Designing a small binder for a DUF5655 domain-containing protein

The starting design is a 69-residue helical minibinder that lays its fourth helix across strands and loops of the target, a DUF5655 domain-containing protein from Eubacteriales. All structures and outcomes here are computed predictions, and none has been measured.

Target: MSIEELMFFQGMPQMLPIYTTLLEQLTRRHPDITVKVSKTQISLRNRYVFAAVSLPWRKVKGWPTEYLLLTFGLSHHREHPRIVQAVEPYPNRWTHHVLLTHPNQVDQTILDWVEEAYQFALVK

Starting design: NKVREIFERFTDEDLRELARARGSPDEFRAAIRRRARRKAGGRLSDRELDELLEDVIALISEAIFWLDD

A model of the two together, with the target as the first chain:
């Protein structure tokens, strides 16, 4: 884990265990995953960005005050109760957002969606 | 939809420049507002632009996810 990754969580350190759980599961399956830390997100990539995590930066009605926001990209719109928002900025390019508040929410459902995003990023 | 119309005036070059220079949330917001102000010209007042700006920022942030680095 890089210093940049640790510093990203300075404002909300209780979200770090969620990120480390997610990253450990993903890198176990795909050691080629690289990480890019910006001020607003940590991006996960193979050939391209397939997922990212971010911390709250504004209030959203109905969302908790503390969470790690998982974003993943697919070519289609996936609907599911855990996907709190999905946006298509370009045709057939859908970002999907999931709120994570505990490491145990990094379950097979999440890992399957991120796996789909990983595979899409390899072939797009 | 006025948000989408503003967003569509941003070129891929605009988005790459915003992504590369992505600073604090306030800096990012200000950079987007400056570009949106120029692109809108006289079509929108400052008040109208500011009412739409959060949605424009959100859409730009989603679009940046898909850019090549």
């Amino acid at each position: 884990m890089s210093i940049e990754e640790l510093m990203f969580f300075q404002g909300m350190p209780q979200m770090l265990p969620i990120y480390t759980t997610l990253l450990e599961q993903l890198t176990r399956r795909h050691p080629d995953i690289t990480v890019k830390v910006s001020k607003t997100q940590i991006s996960l990539r193979n050939r391209y960005v397939f997922a990212a995590v971010s911390l709250p930066w504004r209030k959203v009605k109905g969302w908790p005050t503390e969470y790690l926001l998982l974003t993943f990209g697919l070519s289609h719109h996936r609907e599911h109760p855990r996907i709190v928002q999905a946006v298509e900025p370009y045709p057939n390019r859908w970002t999907h957002h999931v709120l994570l508040t505990h490491p145990n929410q990094v379950d097979q459902t999440i890992l399957d969606w991120v796996e789909e995003a990983y595979q899409f990023a390899l072939v797009k | 939809n006025k948000v989408r119309e503003i967003f569509e005036r941003f070129t891929d070059e605009d988005l790459r420049e915003l992504a590369r220079a992505r600073g604090s949330p306030d800096e990012f917001r200000a950079a987007i507002r400056r570009r949106a102000r120029r692109k809108a010209g006289g079509r929108l007042s400052d008040r109208e632009l500011d009412e739409l700006l959060e949605d424009v920022i959100a859409l730009i942030s989603e679009a940046i996810f898909w850019l090549d680095d």

On binder helix 4, F65 lies against target V49–A51, T71–G73 and T95, while W66 nestles among target G73, Y90, R93–T95 and F120. Binder R4, F7, L59, E62 and A63 gather around the target loop carrying P89 and Y90, and binder R22 hydrogen-bonds to target T40. Each mutant is built from the working design, the best so far, and compared with it. All substitutions are in the binder.

1. Does F7L+W66F raise, lower or preserve binding? Prediction: it lowers it sharply. F7 on helix 1 and W66 both touch target Y90, and with both made smaller the model finds no reliable placement for the binder. Lost aromatic surface is a plausible cause, but neither substitution is tested alone.

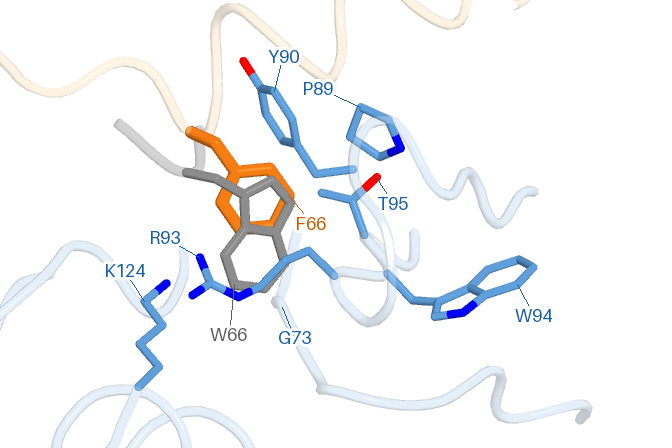
W66F near target G73, Y90, R93 and W94, with the old side chain gray, the new one orange and target residues blue. Only one of the repeated predictions is pictured each time, with dashes for its possible hydrogen bonds; the discussion ignores those that don't recur across predictions.

2. Does F65S weaken or strengthen binding? Prediction: it weakens it greatly. The binder again has no dependable position. Serine presumably cannot cover the stretch of target strands that the phenyl ring occupies.

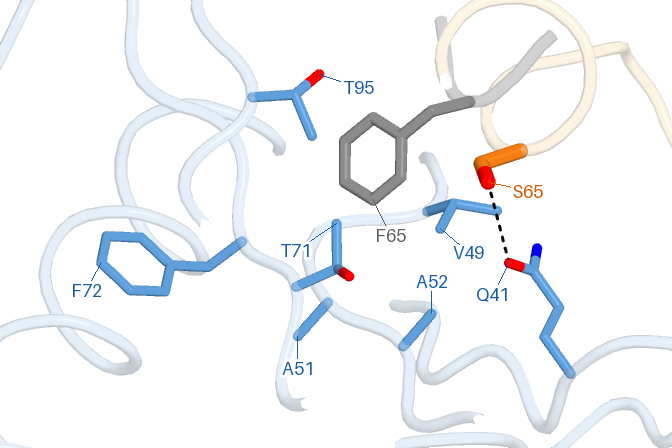
F65S with target V49, A51, T71, F72 and T95.

3. How does A63S rate as a modification? Prediction: harmful, most likely. Both side chains touch target Y90, so the contacts do not explain the drop. The hydroxyl may be a polar burden where a methyl suffices.

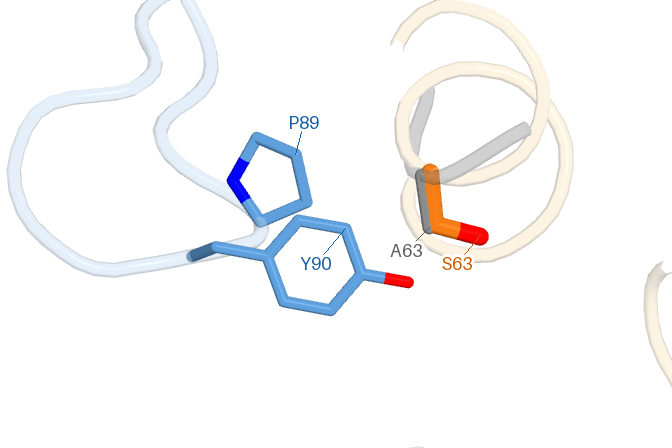
A63S beside target P89 and Y90.

4. Will S61I let the binder engage the target more strongly? Prediction: yes, more strongly. Serine on helix 4 makes no lasting contact, whereas isoleucine grazes target W57 and R58. A little added nonpolar surface may help, though the contact is light. S61I enters the working design.

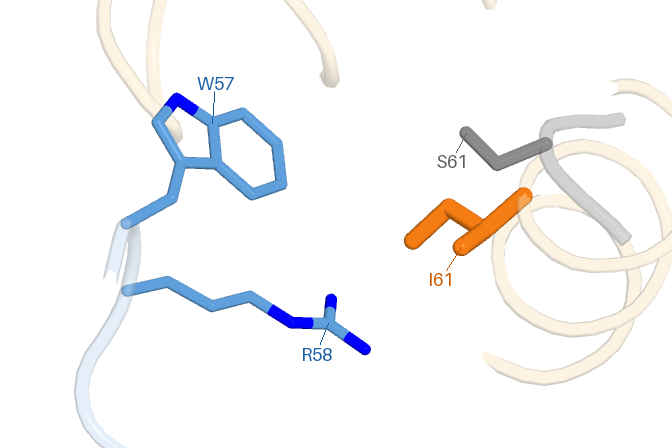
S61I beside target W57 and R58.

5. Is the A63E mutant a weaker or stronger partner? Prediction: much weaker, it appears. Glutamate adds a hydrogen bond to target Y90, and binder I57 reaches target W57. However, binder R4 loses its bonds to the target backbone at E88 and P89, and binder F7 leaves P89. A long, charged side chain probably disturbs the fit around this loop.

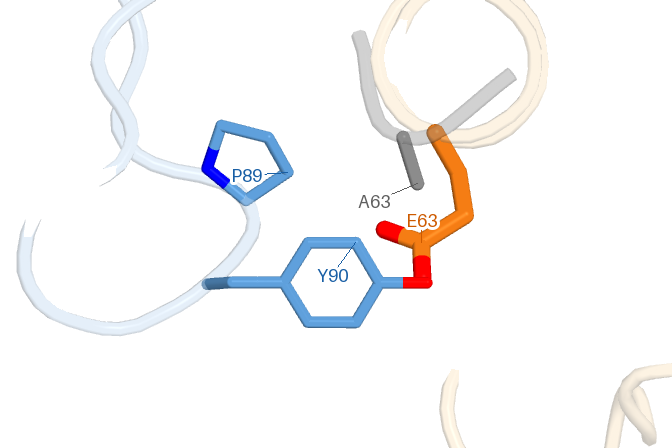
A63E beside target P89 and Y90.

6. How does E62A change binding? Prediction: it boosts it. Alanine gives up the contact and hydrogen bond with target H97 but still touches target V87, P89 and T95, bonding to T95 through its backbone. Binder L59 now meets target V87, and binder I61 settles against target R58. Removing a partly buried charge may let the helix seat better. E62A is carried forward.

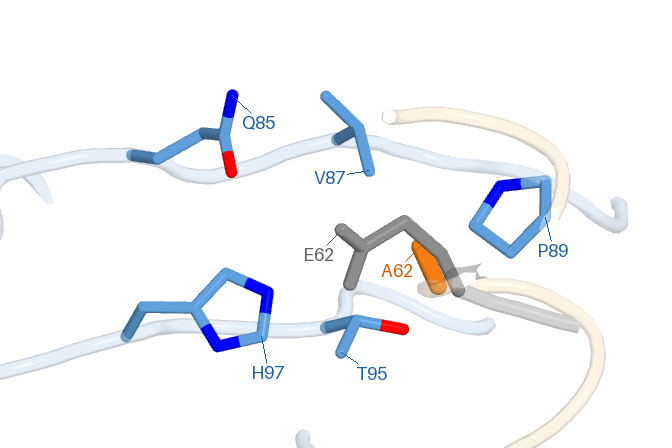
E62A with target V87, P89, T95 and H97.

7. Does A21L+F65Y raise, lower or preserve binding? Prediction: it raises it. Tyrosine keeps much of the ring's contact and adds hydrogen bonds to the target backbone at F50, A51 and G73. Binder R22 gains a bond to target Q41, while binder D68 loses its links to target K36 and S43. Position 21, on helix 2, has no persistent contact before or after. Tyrosine is thus the likelier contributor, though the pair is never separated. Both join the working design.

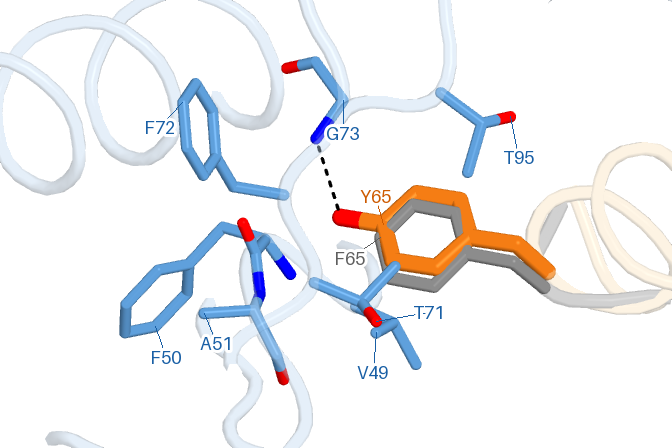
F65Y among target V49, F50, A51, T71, F72, G73 and T95.

8. Does Y65L weaken or strengthen binding? Prediction: it weakens it greatly. Leucine touches target A51, T71, F72 and T95 but makes none of tyrosine's backbone bonds, and binder I61 leaves target R58. Hydrophobicity without a flat ring seems insufficient here.

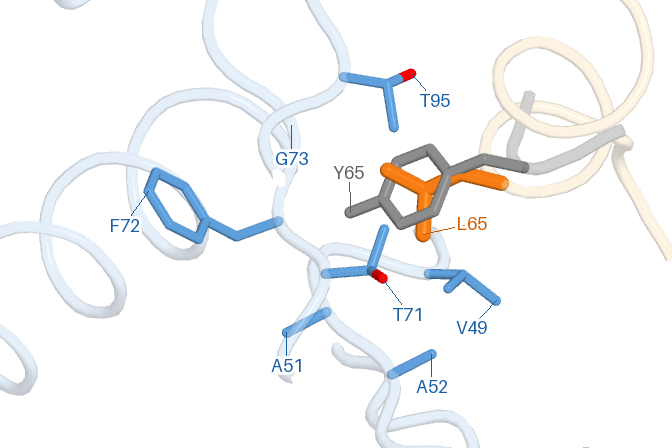
Y65L with target V49, A51, T71, F72 and T95.

9. How does R4F+Y65I rate? Prediction: very harmful, most likely. On helix 1, phenylalanine only brushes target E88 and P89, whose backbone arginine had hydrogen-bonded. Isoleucine retains just target T71 and T95, and binder P25 and I61 part from target R58. Both substitutions remove hydrogen bonds, so either could be responsible.

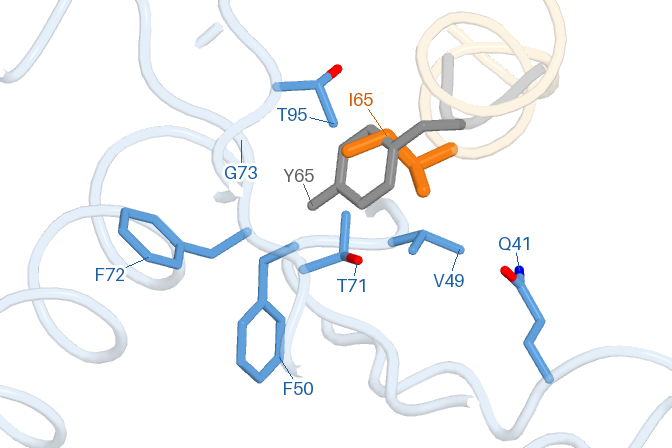
Y65I with target V49, F50, T71, G73 and T95.

10. Will L59G+I61Y let the binder engage more strongly? Prediction: no, far less strongly. Glycine keeps only a trace of leucine's contact with target V87 and P89. Tyrosine trades target R58 for W57 and H97, hydrogen-bonding to W57, while binder R4 and R22 lose bonds to target P89 and Q41. Glycine may also loosen helix 4, but the two effects cannot be separated.

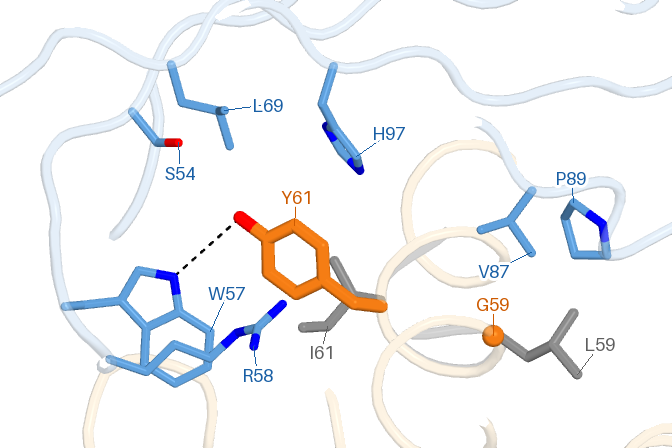
I61Y and L59G with target W57, R58, V87, P89 and H97.

11. Is the F7E+G23V mutant a weaker or stronger partner? Prediction: far weaker, it appears. No trustworthy arrangement of the complex emerges. A charge replaces the ring against target P89, and valine may strain the binder loop where glycine skims target T40 and W57. Either could explain the loss.

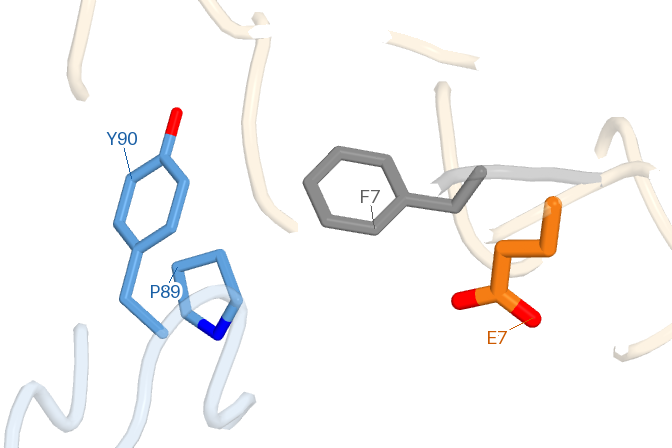
F7E near target P89 and Y90, with the mutant laid onto the earlier design's pose.

12. How does F7Y+A63M change binding? Prediction: it erodes it severely. Both larger side chains keep their partners, target P89 for position 7 and target P89 and Y90 for position 63. Yet binder R4 loses its backbone bonds to the target, and binder R22 releases target Q41. Crowding at 63 would fit the serine and glutamate results, although F7Y may contribute.

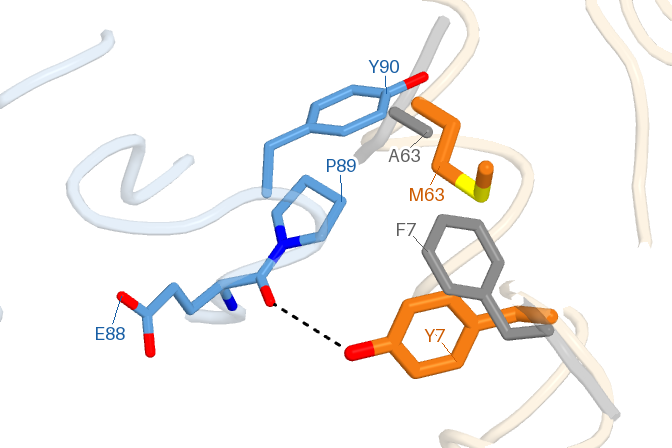
A63M and F7Y with target E88, P89 and Y90.

13. Does F28Y+A62V raise, lower or preserve binding? Prediction: it lowers it sharply. Residue 28, on helix 3, moves from target W57 to K39 and T40. Valine keeps alanine's neighbors but loses the backbone bond to target T95. Binder R22 leaves target T40, Q41 and W57, though binder I57 and I61 reach W57 and binder G23 bonds to target K39. This suggests a shifted fit, which either substitution could cause.

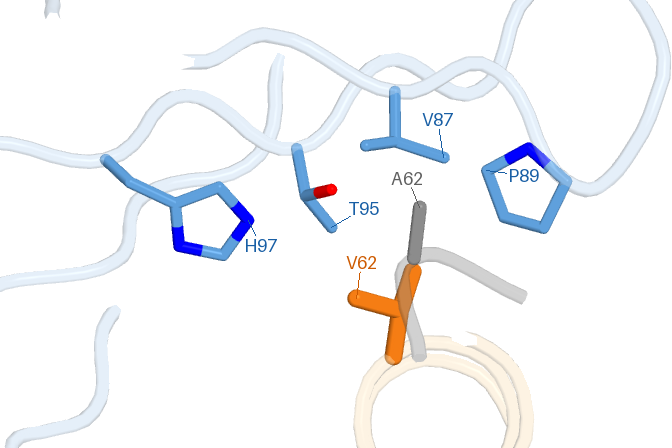
A62V with target V87, P89, T95 and H97.

14. Does Y65R weaken or strengthen binding? Prediction: it weakens it greatly. Of tyrosine's partners, arginine keeps only target T71, and binder R4 and R22 lose hydrogen bonds too. A flexible, charged chain seems poorly suited to this largely uncharged patch.

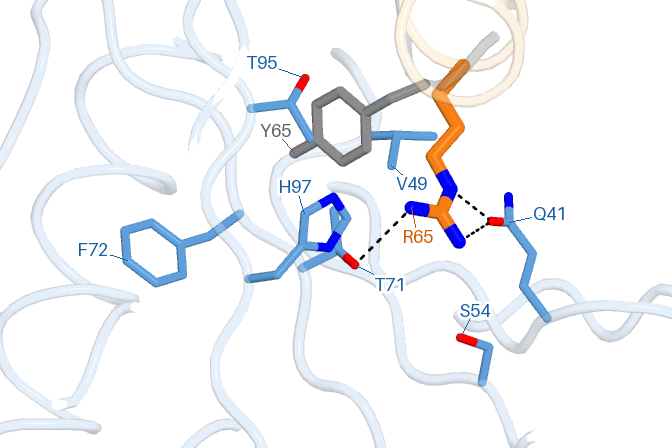
Y65R with target Q41, V49, T71, F72 and T95.

15. How does A58V rate? Prediction: neutral, most likely. Valine on helix 4 turns a faint touch on target Q85 and V87 into firmer contact, but binder A62 loses V87. The changes may offset each other, and the working design keeps alanine.

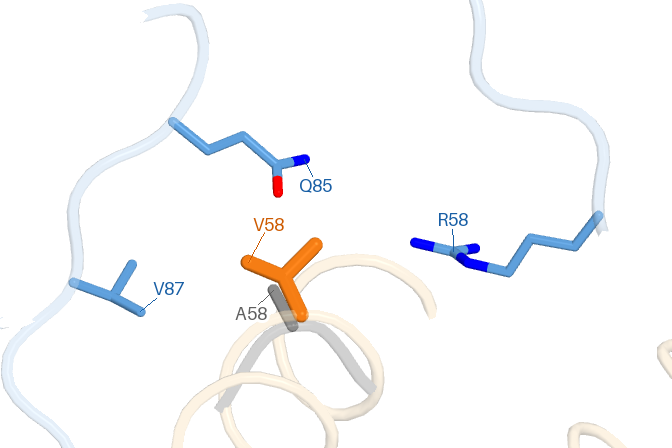
A58V with target R58, Q85 and V87.

16. Will Y65S let the binder engage more strongly? Prediction: no, far less strongly. Serine holds no stable contact, and binder R4 and R22 also lose contacts, although binder W66 gains target P89. A hydroxyl apparently needs the ring to carry it to the target backbone.

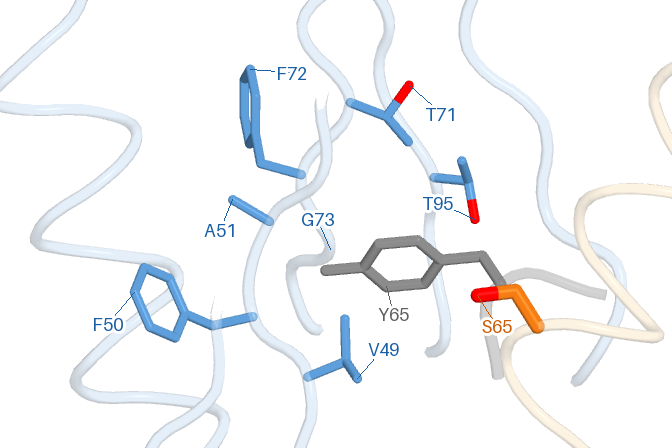
Y65S with target V49, F50, A51, T71 and G73.

17. Is the L15E mutant a weaker or stronger partner? Prediction: much weaker, it appears. Leucine on helix 2 only grazes target Y90, and glutamate hydrogen-bonds to it. Despite new contacts from binder G23 and W66, binder R4 loses its bond to target P89, and binder R22 leaves target T40 and Q41. Leucine may mainly support the binder's own fold, which a charge could unsettle.

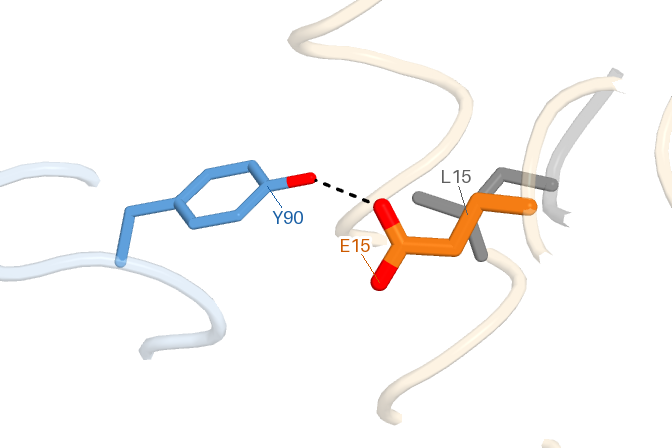
L15E beside target Y90.

18. How does A58S change binding? Prediction: it leaves it about as is. Serine replaces a glancing contact with a hydrogen bond to target Q85, perhaps worth little more than a bond to water. Alanine stays.

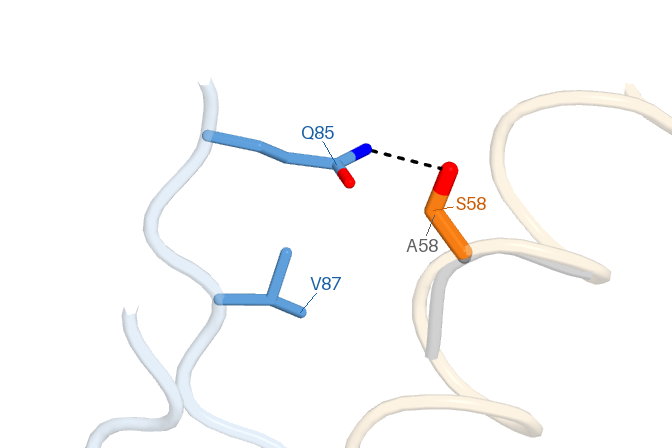
A58S beside target Q85 and V87.

19. Does F7Y+P25I raise, lower or preserve binding? Prediction: it lowers it sharply. Tyrosine adds a bond to the backbone of target P89, while isoleucine on helix 3 keeps target W57 but loses R58. Binder I61 gains target W57 and binder Y65 gains target A51, but binder R22 leaves target T40, Q41 and W57. Proline may help position the adjacent binder loop, though F7Y is never tested alone.

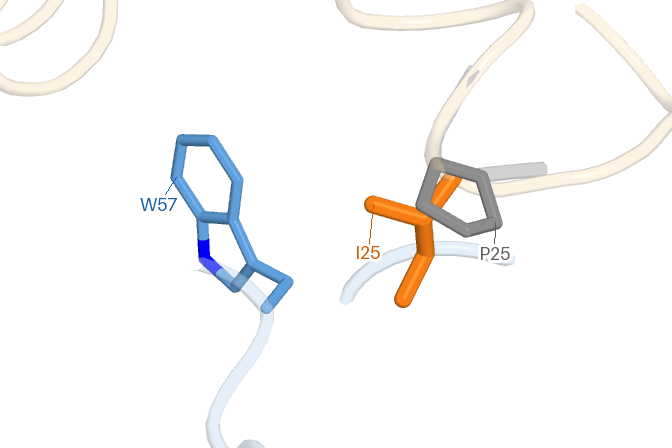
P25I beside target W57, with the old binder laid onto the new pose.

The best design is mutant 7, carrying A21L+S61I+E62A+F65Y. Its predicted binding is far better than that of the start, and its interface is modelled with confidence.

Final design: NKVREIFERFTDEDLRELARLRGSPDEFRAAIRRRARRKAGGRLSDRELDELLEDVIALIIAAIYWLDD

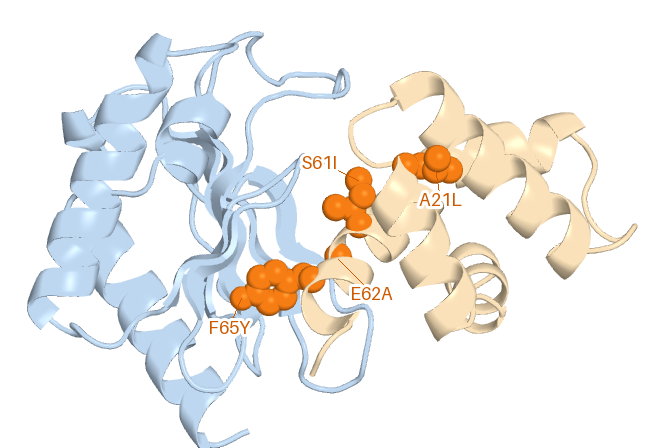
The final complex, with the target pale blue, the binder pale orange and side chains that differ from the start as orange spheres.

The predictions favor an aromatic ring at binder position 65, with tyrosine, in the best design, also bonding to the target backbone at F50, A51 and G73. Leucine, arginine and serine all fare badly there. Beside it, binder W66 fills the site around target Y90, R93, W94 and F120, although its role is never tested alone. Alanine is favored at binder 62 and 63, close to target P89, and isoleucine at 61, against target R58. Binder position 58 tolerates alanine, valine or serine.

Around this core, the favored design keeps binder F7 and L59 against target P89, binder P25 and F28 against target W57, and salt bridges from binder E54 and D69 to target R58 and K124. Binder R4 and R22 supply hydrogen bonds that often vanish in poorer mutants. The predictions argue against glutamate at binder 15, 62 or 63, and against chasing a new hydrogen bond at the expense of the surrounding fit.